# Minibinder mutants against bacterial translation initiation factor 1

The target was bacterial translation initiation factor 1.

Target sequence: MSKNKSKNREGVVYSTDPDFSYEEDKENEVETSPPAQQKLIISLDKKGRAGKVVTLITGFVGTEEDIEGLCKKLKNKCGTGGSTKDGEILIQGDFREKIMALLAAEGYKVKKSGG

Starting minibinder sequence: SMLTEEQLDILQKILMPLLTDEESDKMWKQYFDEIEDVEDDEEFFKIKNRIFSKYGRIVIEQLLNQ

Folding the sequences together gives this model.
């Protein structure tokens, strides 16, 4: 007899308790929009930081987890450092062109600002 | 002792693959927060040295504790 953990059961699937009531299904209303519905603005920030430039990405609509995930992807692809702050992404250095290409490839609508 | 700008760039590249996602996020957030209003190059390098050395030590301590 194979070891029946008697568990081909997905117990979590049965959790229809108060955790999932219509009244309590009020999650963070900032759900992450699909890329095609987001308009991201890419700019260069030269203020402060002893003149070290930062590529700034604004306009992201989504959860904190998802913006952090996007930031991680961008900084890894650019081979540099980055962080999120106040719903924005900061990437160390001038990576505007590369980031535009990366975000467009993922389906985001992107536009350079400034200049 | 203070690392040079070139040595800091090397340290950054060494640290990035060794930090966990949480540590990397904390390091870069602290870095960007502390340099935001800095105008002076010497002050900037002192801040960068302190932060990257802190996380360098954290990585070394984690490796020694395995």

All structures and effects on binding below were predicted by computation, not measured.

## Mutant 1

Four binder changes were examined together: S to M at position 24, K to S at 29, E to D at 36 and E to F at 39. Predicted binding was diminished. In the starting design, S24 hydrogen-bonded to target K75, while E36 formed a salt bridge with target K85 and a backbone hydrogen bond with R49. K29 and E39 only grazed the target. The mutant could not be placed reliably, so its contacts were unknown. The starting design remained the template, the best design so far.

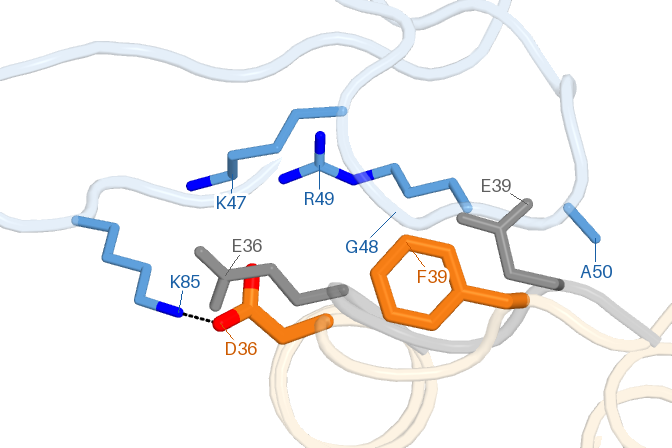
E to D at position 36 and E to F at 39 near target K47, G48, R49, A50 and K85, with old side chains gray, new ones orange and target residues blue. These views use one predicted model apiece and draw its polar contacts as dashes; a bond that most other predictions lack is treated as absent in the text.

## Mutant 2

Changing M to I at position 16 and D to S at 40 helped predicted binding. I16, in the first helix, rested against target T80 as methionine had, and loop residue 40 still only brushed target A50. Binder E5 lost its salt bridge to target K52. The stiffer, branched isoleucine may have suited T80, but the contacts did not explain the gain or separate the changes. Both entered the template.

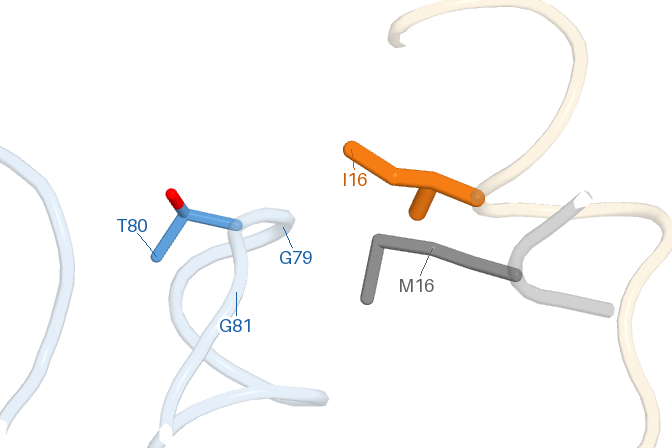
M to I at position 16, beside target G79, T80 and G81.

## Mutant 3

Q to E at position 12 probably improved binding greatly, according to the prediction. E12 kept the hydrogen bond to target Q92 and also packed against that residue. Binder K29 settled against target S83, while binder Y31 lost its hydrogen bond to Q92, and F32 and I35 eased away from target S83 and R49, respectively. A carboxylate is a strong hydrogen-bond acceptor, and its charge may also have suited this lysine-rich surface. The change was carried forward.

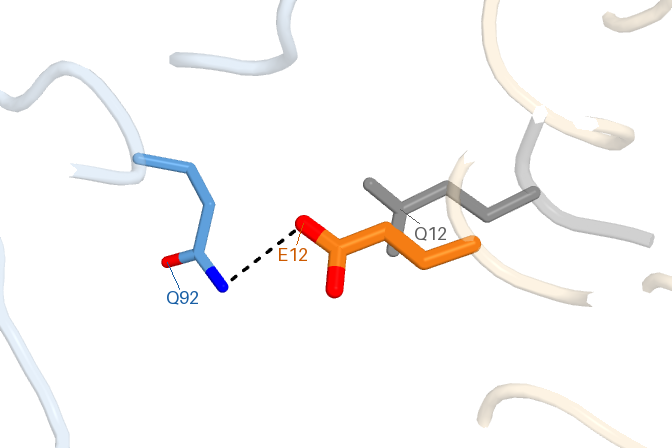
Q to E at position 12, next to target Q92.

## Mutant 4

The S to L substitution at position 24 sharply reduced predicted affinity. In this template, S24 of the second helix lay just within reach of target K75, whereas leucine made no lasting contact. Binder Y31 and F32 gained contacts, but E12, I16 and W28 lost their packing against target Q92, T80 and G82, respectively. A bulky nonpolar group beside the lysine may have disturbed how the helices sat. S24 was retained.

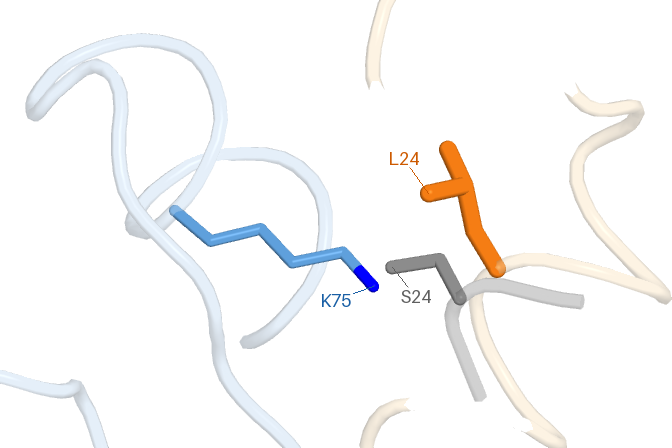
S to L at position 24, near target K75.

## Mutant 5

This mutant combined E to L at position 5, D to Q at 25, F to Y at 44 and F to M at 45. Modelled binding was enhanced. E5 had made no stable contact, but L5 lay against target A50 and K52. Y44, in the third helix, kept phenylalanine's contacts with those residues and extended to target R49. Residue 25 shifted from grazing target S83 to grazing E68, and M45 came just within reach of A50.

Elsewhere, binder D9 gained a salt bridge with target K52, Y31 hydrogen-bonded to and packed against target Q92, and K29 left target S83. Better coverage of the alanine and the hydrocarbon stems of lysine and arginine plausibly contributed, though no change was isolated. All four entered the template.

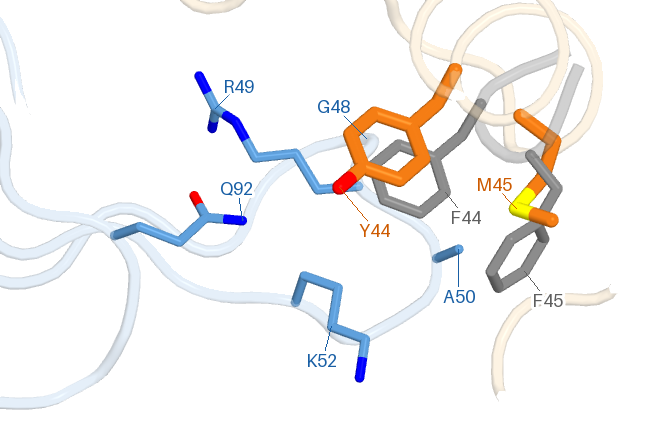
F to Y at position 44 and F to M at 45, with target G48, R49, A50, K52 and Q92.

## Mutant 6

Changing D to E at position 37 and S to R at 53 was predicted to be neutral for binding. Neither the loop position 37 nor the third-helix position 53 engaged the target before or after, which likely explained why even an added positive charge was tolerated. The template was unchanged.

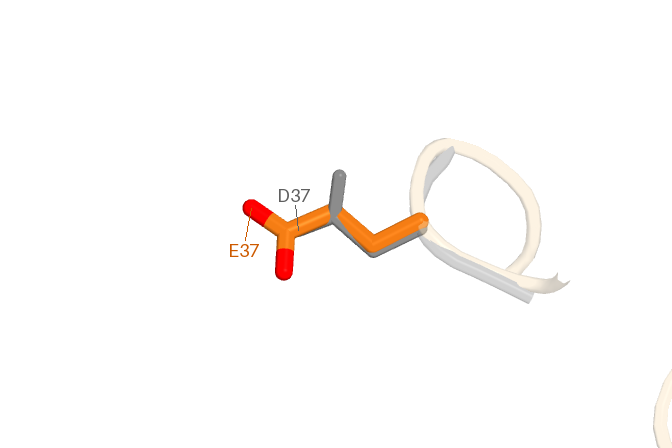
D to E at position 37, with no target residue close enough to draw.

## Mutant 7

I to L at position 60 probably made no difference to computed binding. The change exchanged similar hydrophobic side chains in the third helix, and neither had a persistent contact with the target. It was not carried forward.

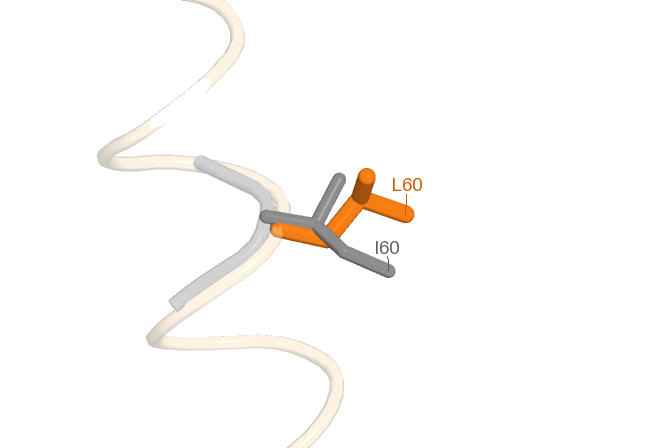
I to L at position 60, with no target residue nearby.

## Mutant 8

The E to K substitution at position 6 was neutral with respect to predicted affinity. Although it directly followed interface residue L5, neither side chain engaged the target, so the charge reversal presumably went unfelt. The template kept E6.

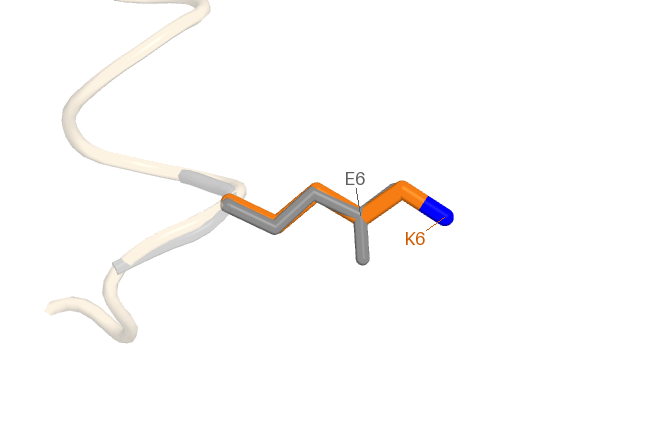
E to K at position 6, with no target residue in range.

## Mutant 9

Q to D at position 25 was examined with M to L at 27. Predicted binding was greatly diminished. Q25 had only skimmed target E68, while the restored aspartate formed a salt bridge with target K75. Residue 27 stayed off the interface. However, binder L5, E12 and I16 lost their packing against target K52, Q92 and T80, respectively. The new ion pair may have come at the cost of the first helix's fit. Neither change was kept.

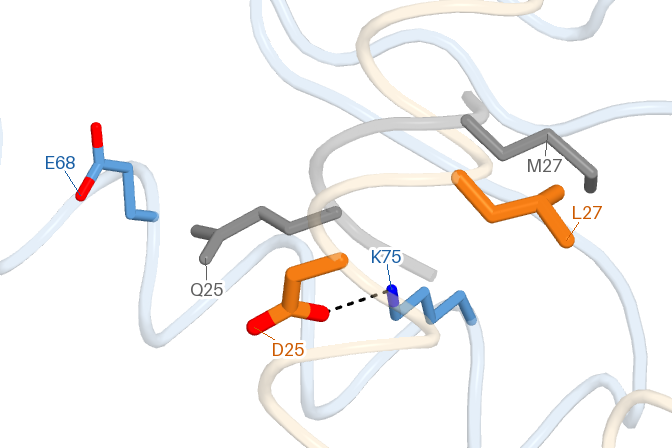
Q to D at position 25 and M to L at 27, with target E68 and K75.

## Mutant 10

Changing E to N at position 39 and D to V at 41 badly hurt predicted binding. D41, at the start of the third helix, had lain against target A50 and hydrogen-bonded to its backbone, and E39 had brushed target G48. Neither replacement held a contact, and the binder adopted a different pose. Valine's side chain cannot hydrogen-bond, which offered one explanation, though the pair also removed two negative charges near a basic target loop. The template stood.

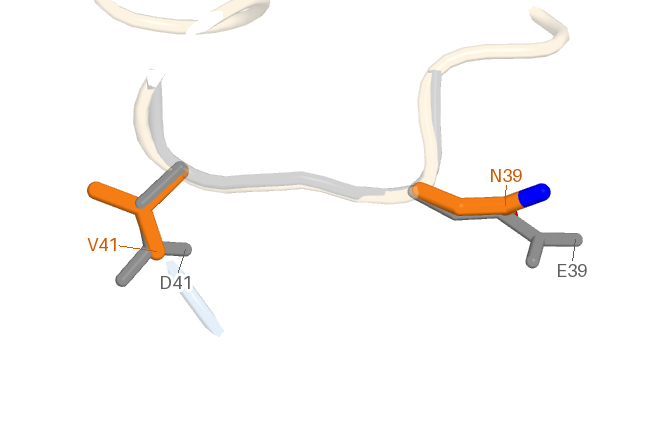
D to V at position 41 and E to N at 39, with the old binder laid onto the new pose and no target residue close enough to draw.

## Mutant 11

V to P at position 59 probably impaired binding severely, as modelled. Neither residue had a stable target contact, yet the binder docked differently. Proline lacks the backbone NH needed for helical hydrogen bonding, so it may have distorted the third helix and affected the interface indirectly. V59 was retained.

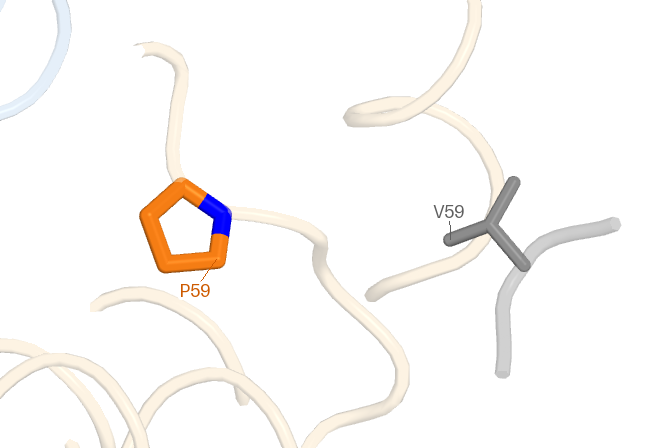
V to P at position 59, with the old binder laid onto the new pose and no target residue nearby.

## Mutant 12

The substitutions D to N at position 9, D to Y at 21, E to D at 36 and S to D at 40 together strongly reduced predicted affinity. N9 offered target K52 a hydrogen bond in place of a salt bridge, and Y21 merely leaned on target K72, where D21 had formed an ion pair. D36 still bridged to target K85, added K47, and no longer sat near the like-charged target D86. Residue 40 lost its faint contact with target G48.

Binder E12 picked up a salt bridge with target K52, but binder L5 slipped off that lysine and binder K48 came unfavorably close to it. Losing the charges at 9 and 21 may have outweighed the new pairings. None of the changes was kept.

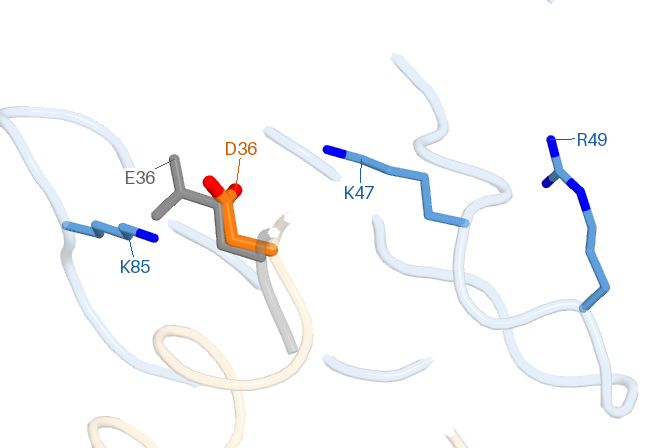
E to D at position 36, with target K47, R49 and K85.

## Mutant 13

D to Q at position 21 was examined alongside D to I at 41. Computed binding was much diminished, and no dependable pose emerged. The changes removed the carboxylates that had paired with target K72 and hydrogen-bonded to the backbone of target A50. Each aspartate had now been replaced in two poorly performing mutants, suggesting that they mattered, although neither was changed alone. The template kept both.

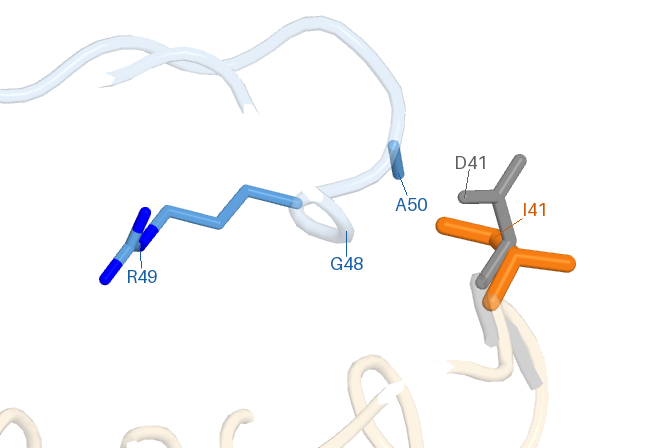
D to I at position 41, with the mutant laid onto the template's pose beside target G48, R49 and A50.

## Mutant 14

The E to D change at position 61 was neutral for predicted binding. It shortened an acidic side chain late in the third helix, where neither version engaged the target. The template was unchanged.

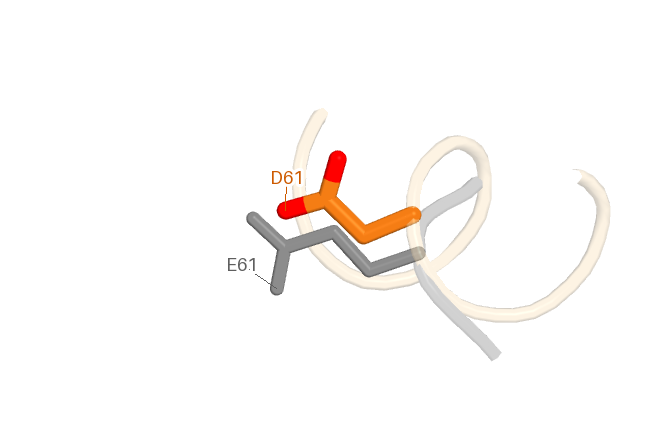
E to D at position 61, with no target residue within reach.

## Mutant 15

K to R at position 46 probably made no difference to modelled binding. This third-helix position kept its positive charge and remained without a lasting target contact. The change was not adopted.

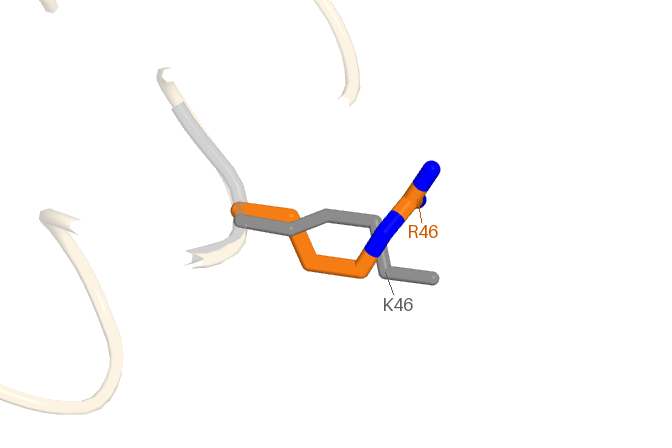
K to R at position 46, with no target residue close enough to show.

## Mutant 16

The substitutions E to Q at position 23 and M to L at 27 were neutral with respect to predicted affinity. Both lay in the second helix, and neither position engaged the target before or after. Since L27 was tolerated here, the loss in mutant 9 more likely came from D25, despite its salt bridge. The template stayed as it was.

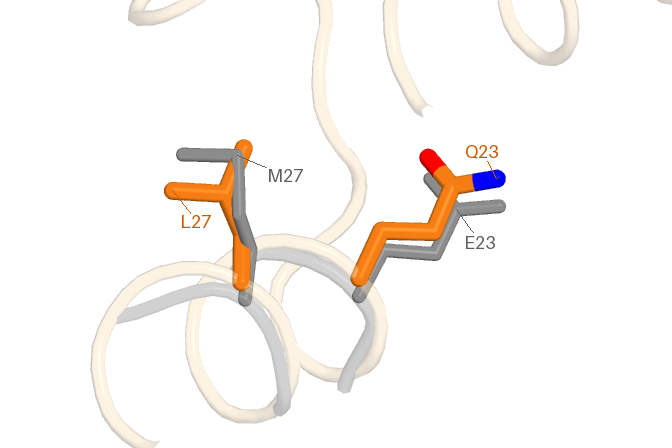
E to Q at position 23 and M to L at 27, with no target residue nearby.

## Mutant 17

W to L at position 28 was examined with E to R at 39. Predicted binding was greatly diminished, and the binder could not be positioned with confidence. W28 had covered target G81, G82 and Q92, and leucine probably could not replace a broad ring lying over glycines. E39 had only grazed target G48, but arginine there could have been repelled by target K47 and R49. Either change might have been responsible, and neither was kept.

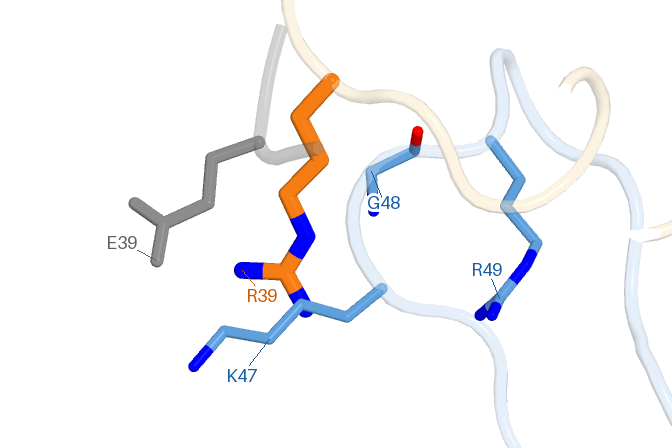
E to R at position 39, with the mutant laid onto the template's pose near target K47, G48 and R49.

## The best design

Mutant 5 was the best design overall, with a confidently modelled interface and predicted binding far better than at the start. It carried L5, E12, I16, Q25, S40, Y44 and M45.

Final sequence: SMLTLEQLDILEKILIPLLTDEESQKMWKQYFDEIEDVESDEEYMKIKNRIFSKYGRIVIEQLLNQ

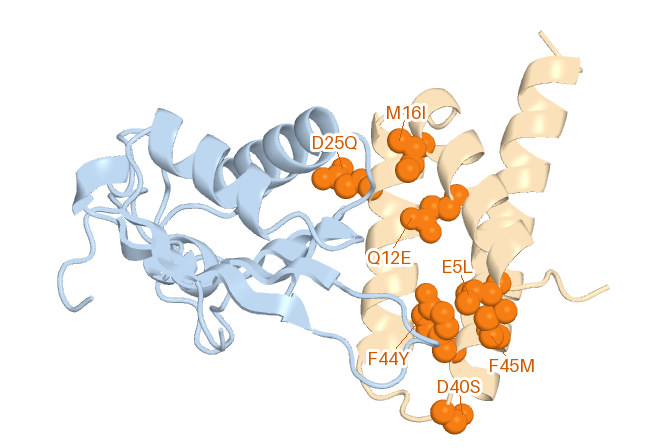
The whole final complex, with the target pale blue, the binder pale orange and side chains that differ from the start as orange spheres.

## What the predictions favored

The predictions favored an aromatic center, with binder W28 over target G81, G82 and Q92, and F32 against target V54, G82, S83, L90 and Q92. Target Q92 also took hydrogen bonds from binder Y31 and E12, and glutamate at 12 was the only gain traced to a single change. Nonpolar surface extended outward, with binder I16 on target T80, I35 on R49, L5 on A50 and K52, and Y44 across R49, A50 and K52.

Around this center, the favored design paired acids with target lysines: D9 with K52, D21 with K72, and D33 and E36 with K85. It also had D41 bonded to the backbone of target A50 and a small, polar S24 bonded to target K75. Neutral glutamine appeared preferable to aspartate at 25, so an extra salt bridge was not always a benefit.

The clearest changes to avoid were leucine at 24 and proline at 59 in the third helix. Shrinking W28, shortening E36 or removing the acids at 9, 21, 39 or 41 also accompanied predicted losses, though only in combinations. The changes tried away from the interface at 6, 23, 27, 37, 46, 53, 60 and 61 offered no predicted gain.